The target is uS15, a bacterial protein of the small ribosomal subunit. The binder is an antibody Fv.

Target sequence: MYLDAAKKQEIFEKYGKSNTDTGSAEAQIALFSYRISHLTEHLKLNRKDYSTERALTTLVGKRRALLNYLKNRDIERYRAIVKALGLRK

Starting design: VH: QVQLVQSGAEVKKPGSSVKVSCKASGGTDISYGVSWVRQAPGQGLEWMGWINAFLEATNYAQKFQGRVIITADESSNTAYMELNSLKSEDTAVYYCAKEEHERGGRPRLFGNQAFDIWGQGTMVTVSS VL: DIVLTQTPLSLPVSLGDQASISCRSSQSVLDSDGNYLIHWYLQKPGQSPKLLIYKVSNRFSGVPDRFSGSGSGTDFTLKISRVEAEDLGVYFCSQLDLKLTVTFGAGTKLELK

The two are predicted to dock like this:
């Protein structure tokens, strides 16, 4: 299971804000990035898995939306998470 | 009309680098895959690598791993291929090529790589 | 890595002849749908390659029906039933493998005798 509870916790501990904001934009962007990477490798080997392809497309859209939200709210947090996850443009 | 338009010819010295651009227009885009293919004078076609800008994923032919960098800018609808540490054997025409996604259907992230759209080619000459 | 071997490397013909070009892959590769991802291109002098046939036997839009493709396993063939002057040039086969790597054959030059 590539995304179990332990892995989610690891991501939230690394990228989440302390205390009361366990669902921070950074943590969610990191979670989407992990899932996107995993499904991308899966599709390289399973090109005709269209249900996974659709799921992957949705995840990329959600990550982009959240990155845009963060960029508009706090440009420095946006720049930091983009750099930390290697999401260069 | 759908087309890929590449940057102009270049003359380079050994050891330098070249960066060729490939701009998509006419209702197609570079988001779901662009490949780079080269052809030395009088020789066959040689696939160098591919980028899917939507996924931010690349795949390079083993021969070019470490020397080629393929990038894309979705906002300008342009892909780029940079080849470093040029040698005289790198003298070739460099093409960008892509598979057009289905009209009215969902784009495929990983298609058949049957290239139905090609750029006009960019001659890169490497000479001392 | 996969190697595609085309034969012949040069194919002299007269207009109206039937032509047959072979592409042999070093490795049989089926995608998850059971399709071979073998494609054929024609490159005329001074031009970019143009797609003729995809997935072994499917003619691309606008390609005349005198072009046909066939094959399975490691052996694939492009046939031209009656060669016309516009068919002269270099023919390439290509294959997409499971690592998403594209390989081209060395080419077959179709030329007048």

The site is a helical face with exposed hydrophobic side chains, including Leu43, Leu56 and Val60, beside a basic loop carrying Arg47 and Lys48. The prefixes H: and L: mark the antibody's heavy and light chains, each numbered sequentially, and target residues have no prefix. Every structure and binding effect here is computed, not measured.

## Mutant 1

Q: What does H:Ala57→Met + H:His101→Pro do to the starting design?

A: Predicted affinity increases, and both changes are kept. In CDR-H2, H:Ala57 has no lasting contact, whereas the longer methionine reaches target Lys44. Neither side chain at H:101, in CDR-H3, holds a contact, and L:Asp31 loses its salt bridge to Arg47. The new packing may explain the gain, though proline could also help by shaping its loop.

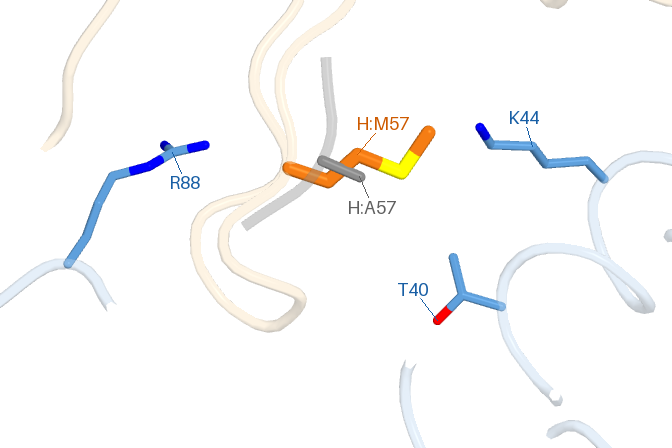
H:Ala57→Met near Thr40, Lys44 and Arg88, with the old side chain gray, the new one orange and target residues blue. Throughout, dashed lines are the polar contacts of just the one model drawn; the discussion ignores those that don't recur across predictions.

## Mutant 2

Q: How does H:Arg108→Asn + L:Asp31→Lys + L:Leu100→Gln fare?

A: Predicted binding is weaker than for the best design so far. H:Arg108, in CDR-H3, lies against Tyr50 and forms a salt bridge with Glu53, and asparagine does neither. In CDR-L1, L:Asp31 only grazes Arg47 and Lys48, which may repel its lysine replacement. CDR-L3 still touches Lys44 through glutamine.

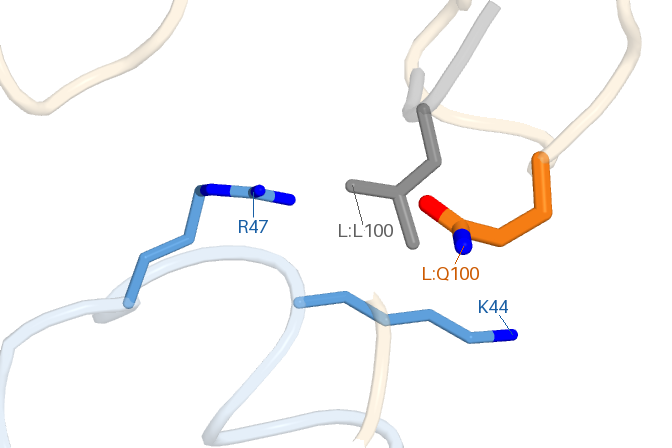
L:Leu100→Gln beside Lys44 and Arg47.

## Mutant 3

Q: What happens with H:Leu109→His + H:Gly111→Trp in CDR-H3?

A: The pair is predicted to be strongly deleterious, and no reliable complex emerges. H:Leu109 normally rests on Glu53 and Leu56, while H:Gly111 skims Arg47. Histidine may be too polar for the first spot, or tryptophan too bulky for the second.

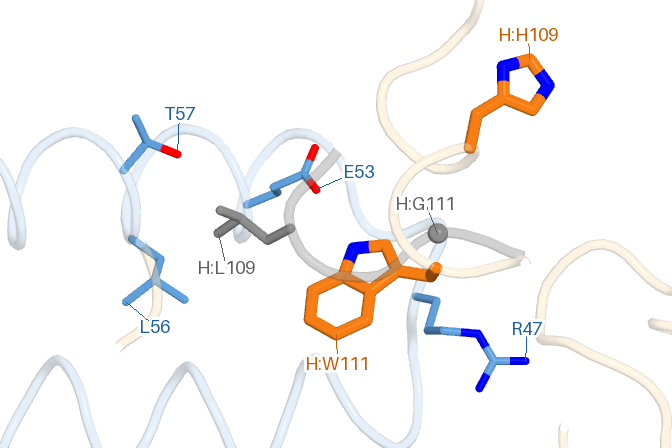
H:Leu109→His + H:Gly111→Trp, overlaid on the earlier design's pose, with Arg47, Glu53, Leu56 and Thr57.

## Mutant 4

Q: And H:Leu55→Val + H:Arg108→Val + L:Asp33→Gln?

A: This mutant ranks far worse, with no trustworthy binding pose. It alters three existing contacts: CDR-H2's H:Leu55 on Leu56, H:Arg108 on Tyr50 and Glu53, and CDR-L1's L:Asp33 on Lys48. Shorter side chains and lost charges are both plausible causes.

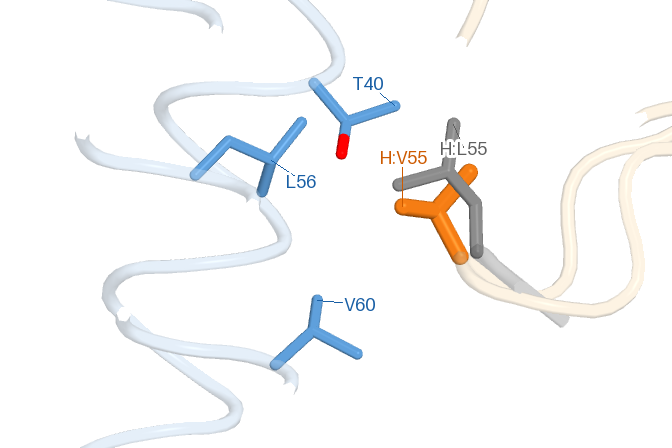
H:Leu55→Val near Thr40, Leu56 and Val60.

## Mutant 5

Q: What comes of H:Phe54→Arg + H:Phe110→Leu + H:Gly111→Met?

A: Predicted binding is stronger, making this the best design so far. In CDR-H3, leucine keeps the phenylalanine's contacts with Leu43 and Lys44, though not Arg47, which now hydrogen-bonds to the H:Met111 backbone. In CDR-H2, arginine only brushes Thr57 and Val60, where H:Phe54 was seated. Meanwhile H:Glu56 reaches Val60 and H:Leu109 reaches Leu43, so the loops may be settling into a better fit.

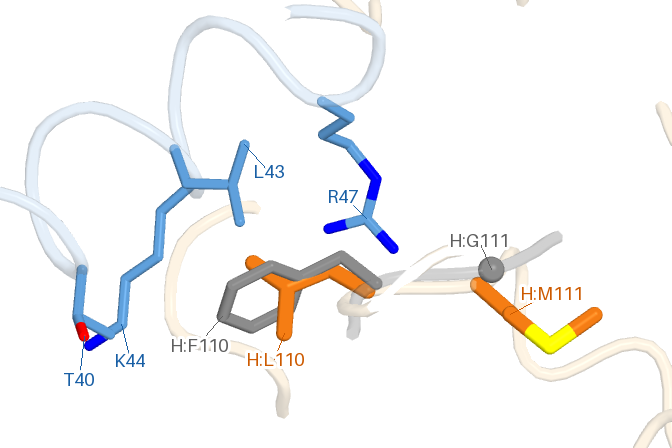
H:Phe110→Leu + H:Gly111→Met with Thr40, Leu43, Lys44 and Arg47.

## Mutant 6

Q: What is the effect of H:Arg108→Lys + H:Leu109→Tyr?

A: It is predicted to be neutral, and the changes are not kept. Lysine leans on Tyr50, giving up arginine's Glu53 salt bridge and Lys48 contacts. Tyrosine retains the backbone hydrogen bond to Glu53 but trades Leu43 and Leu56 for Thr57. New CDR-H2 contacts with Arg64 and Lys44 may offset the losses.

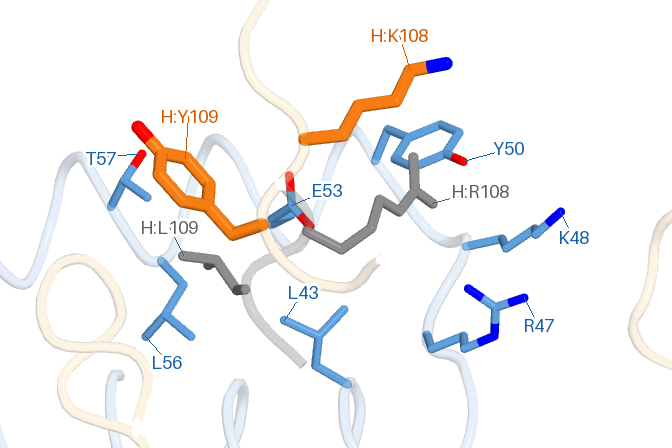
H:Arg108→Lys + H:Leu109→Tyr among Leu43, Arg47, Lys48, Tyr50, Glu53, Leu56 and Thr57.

## Mutant 7

Q: How does CDR-L1 respond to L:Asp31→Leu + L:Ser32→Asn?

A: The mutant ranks better, and both changes carry forward. The aspartate was hardly touching Arg47, while leucine finds a hydrophobic partner in Leu45. Asparagine exchanges serine's hydrogen bond to the Arg47 backbone for one to Asn46 and a backbone-to-backbone bond with Leu45, and packs against both. This closer fit apparently outweighs the heavy chain's lost salt bridges to Arg63 and Arg64.

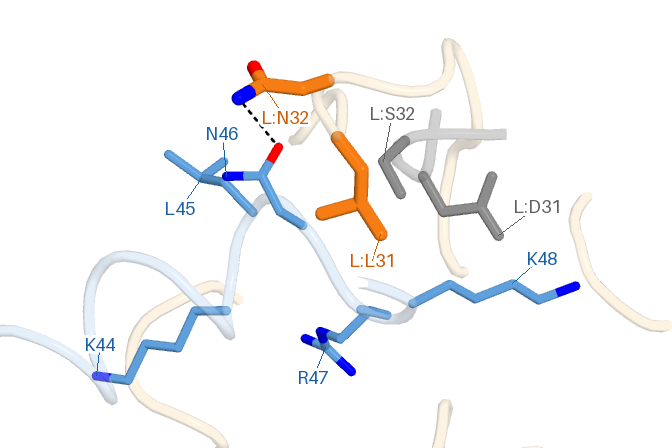
L:Asp31→Leu + L:Ser32→Asn along Lys44, Leu45, Asn46, Arg47 and Lys48.

## Mutant 8

Q: What does H:Leu55→Gly do on its own?

A: Predicted affinity decreases. The leucine sits against target Leu56, whereas glycine, with no side chain, makes only a glancing contact with Val60. H:Glu56 regains its salt bridge to Arg63, but that seems a poor substitute for burying one leucine against another.

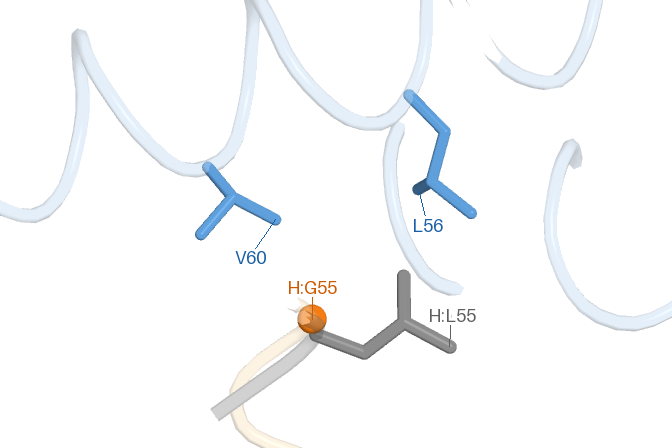
H:Leu55→Gly beside Leu56 and Val60.

## Mutant 9

Q: Where does H:Glu56→Phe + H:Arg108→Trp + L:Leu100→Phe lead?

A: Predicted binding is about the same, so the best design so far stands. In CDR-H2, H:Glu56 touches Val60 and pairs with Arg64. Phenylalanine instead lies against Arg63, Leu67, Leu87 and Arg88, and its backbone bonds to that of Arg88. Tryptophan covers Tyr50 and Glu53 but cannot form arginine's salt bridge, and L:Phe100 stays on Lys44. Gains and losses may cancel.

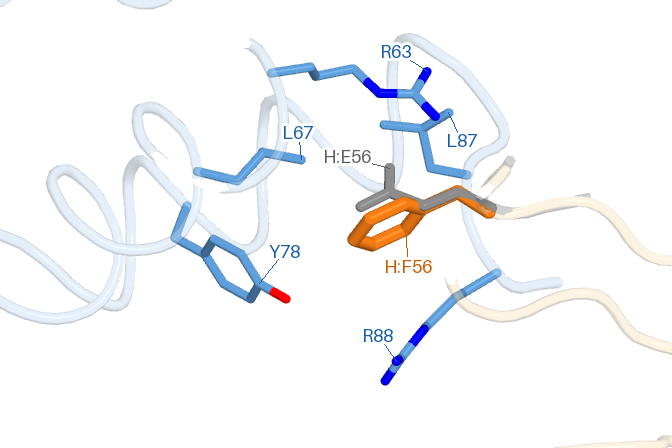
H:Glu56→Phe, with the old binder overlaid on the new pose, near Arg63, Leu67, Tyr78, Leu87 and Arg88.

## Mutant 10

Q: What about H:Glu56→Met alone?

A: This change is predicted to be beneficial and joins the best design so far. Methionine gives up Val60 and the Arg64 salt bridge to nestle among Arg63, Leu67, Leu87 and Lys89, with a backbone-to-backbone hydrogen bond to Arg88. H:Ile51 also gains Lys89 and the H:Leu55 backbone bonds to Arg63, although H:Leu109 lets go of Glu53.

The patch looks basic, but its leucines and the carbon stems of arginine and lysine offer a greasy surface, which probably suits a flexible, nonpolar side chain.

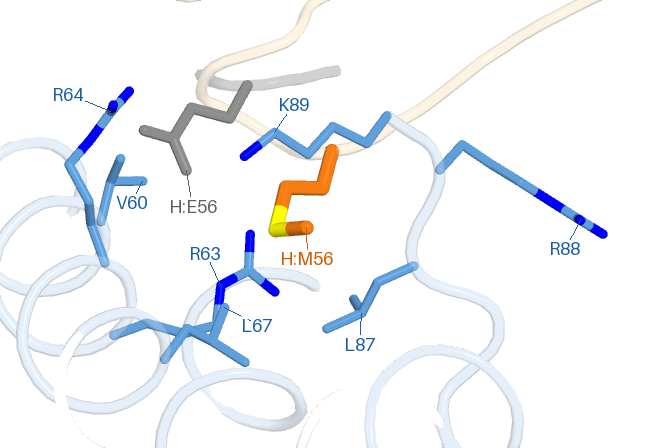
H:Glu56→Met with Val60, Arg63, Arg64, Leu67, Leu87, Arg88 and Lys89.

## Mutant 11

Q: How does H:Met56→Asp + H:Thr58→Ala compare?

A: It ranks worse. Aspartate forms a salt bridge with Arg64 but abandons methionine's contacts, including Leu67, Leu87 and the Arg88 backbone. Further along CDR-H2, alanine touches Arg88 as threonine does. That makes H:56 the likelier cause, consistent with packing being worth more than charge pairing there.

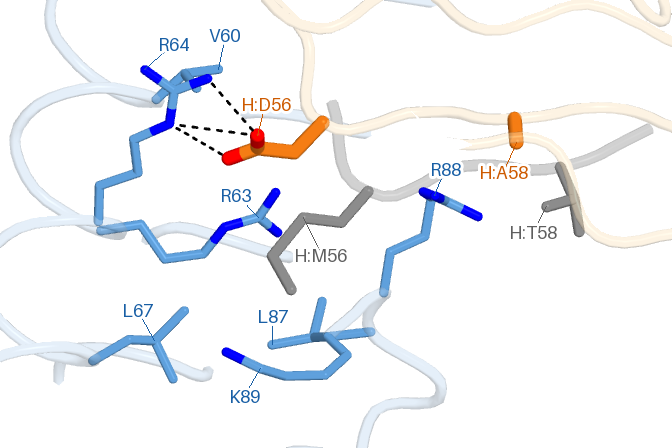
H:Met56→Asp + H:Thr58→Ala near Val60, Arg63, Arg64, Leu67, Leu87, Arg88 and Lys89.

## Mutant 12

Q: What follows from H:Leu55→Lys + L:Asn32→Met?

A: Predicted affinity decreases sharply, and the antibody cannot be placed with confidence. Lysine puts a charge where leucine meets Leu56, and methionine lacks the amide that lets L:Asn32 hydrogen-bond to Asn46. Either could be responsible.

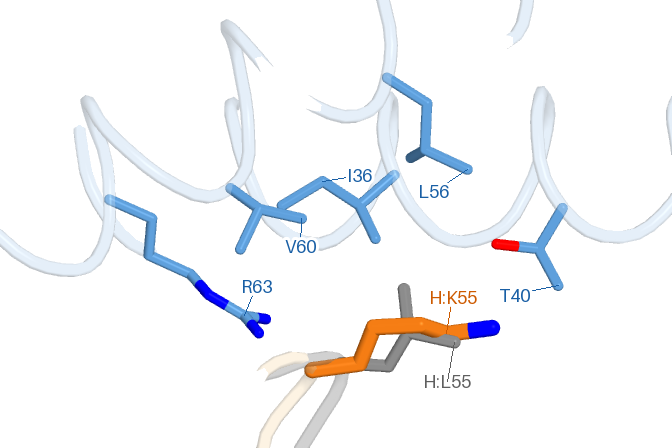
H:Leu55→Lys near Ile36, Thr40, Leu56, Val60 and Arg63.

## Mutant 13

Q: What does H:Leu55→His + H:Met56→Glu + H:Thr58→Trp do in CDR-H2?

A: Predicted binding is much weaker. Histidine leaves Leu56 to hydrogen-bond with Thr57. Glutamate forms salt bridges with Arg63 and Arg64 but loses Leu67, Leu87 and Lys89, while tryptophan adds Leu87 to threonine's Arg88 contact. The new polar interactions seem unable to repay the lost packing at H:55 and H:56.

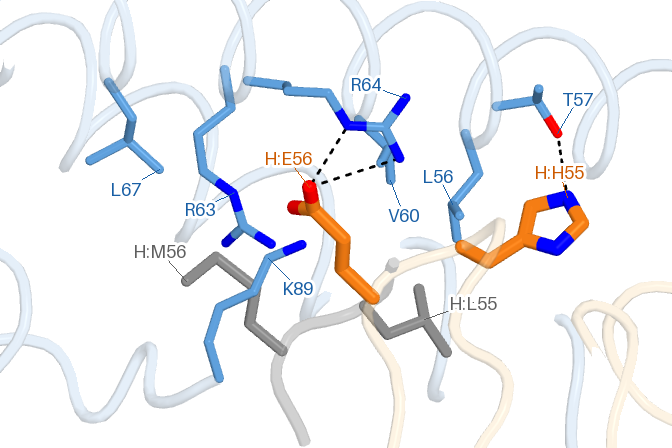
H:Leu55→His + H:Met56→Glu with Leu56, Thr57, Val60, Arg63, Arg64, Leu67 and Lys89.

## Mutant 14

Q: How does the single change H:Leu55→Arg turn out?

A: It is predicted to be deleterious. The backbone hydrogen bond to Arg63 survives, but the contact with Leu56 disappears. H:Met56 also slips off Arg63, and H:Arg108 loses its Glu53 salt bridge. As with glycine, the missing hydrophobic contact is the likely cost.

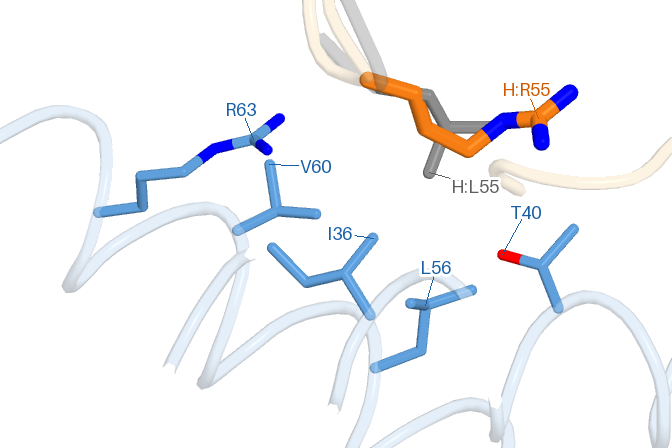
H:Leu55→Arg near Ile36, Thr40, Leu56, Val60 and Arg63.

## Mutant 15

Q: What is the result of H:Arg108→Lys + H:Leu110→Ser + L:Leu98→Trp?

A: The mutant ranks far worse and yields no dependable pose. Before the changes, H:Arg108 engages Glu53 and the Arg47 backbone, H:Leu110 covers Thr40, Leu43 and Lys44, and CDR-L3's L:Leu98 touches Leu45. Lysine was tolerated in mutant 6, so suspicion falls more on the small, polar serine or the bulky tryptophan.

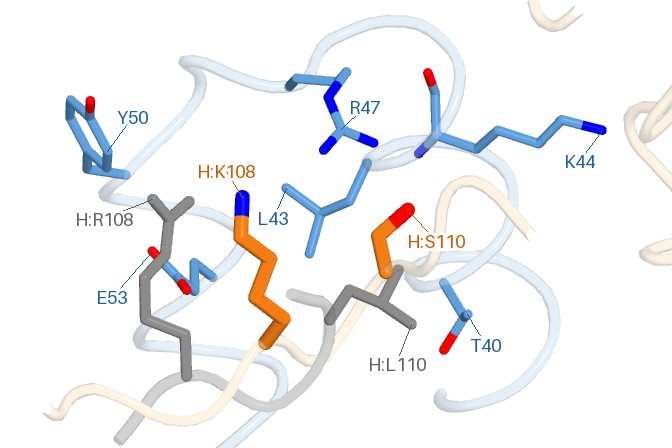
H:Arg108→Lys + H:Leu110→Ser with Thr40, Leu43, Lys44, Arg47, Tyr50 and Glu53.

## What this target wants

The best design overall is mutant 10, which also carries the changes from mutants 1, 5 and 7. Its modelled interface is confident, and its predicted binding is far stronger than the starting design's.

Final design: VH: QVQLVQSGAEVKKPGSSVKVSCKASGGTDISYGVSWVRQAPGQGLEWMGWINARLMMTNYAQKFQGRVIITADESSNTAYMELNSLKSEDTAVYYCAKEEPERGGRPRLLMNQAFDIWGQGTMVTVSS VL: DIVLTQTPLSLPVSLGDQASISCRSSQSVLLNDGNYLIHWYLQKPGQSPKLLIYKVSNRFSGVPDRFSGSGSGTDFTLKISRVEAEDLGVYFCSQLDLKLTVTFGAGTKLELK

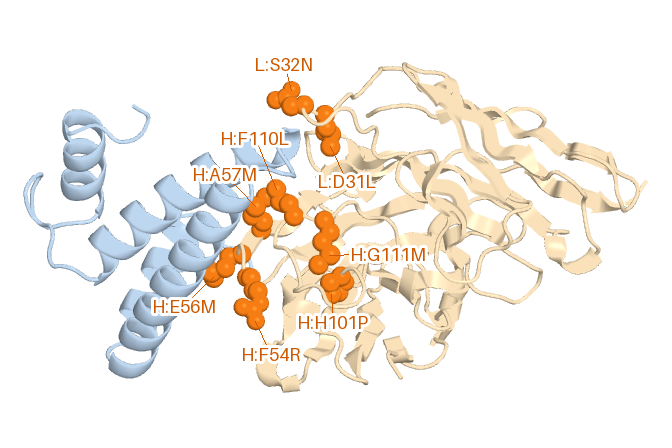
The final complex, with the target pale blue, the binder pale orange and side chains that differ from the start as orange spheres.

The predictions favor hydrophobic packing on this basic target. The clearest evidence, from single changes, is in CDR-H2: leucine at H:55 against Leu56, and methionine at H:56 against Leu67, Leu87 and their basic neighbors.

Other preferences rest on combined changes and are less certain. In CDR-H3 they point to leucines at H:109 and H:110, covering Leu56 and Leu43. H:Arg108 pairs with Glu53, though mutants with lysine or tryptophan there can rank about as well. In CDR-L1, the predictions favor leucine at L:31 against Leu45 and asparagine at L:32 to hydrogen-bond with Asn46.

They argue against shrinking H:55 or making it polar or charged, and more tentatively against histidine at H:109 or serine at H:110. They also disfavor an acid at H:56, where salt bridges to the nearby arginines come at the expense of packing.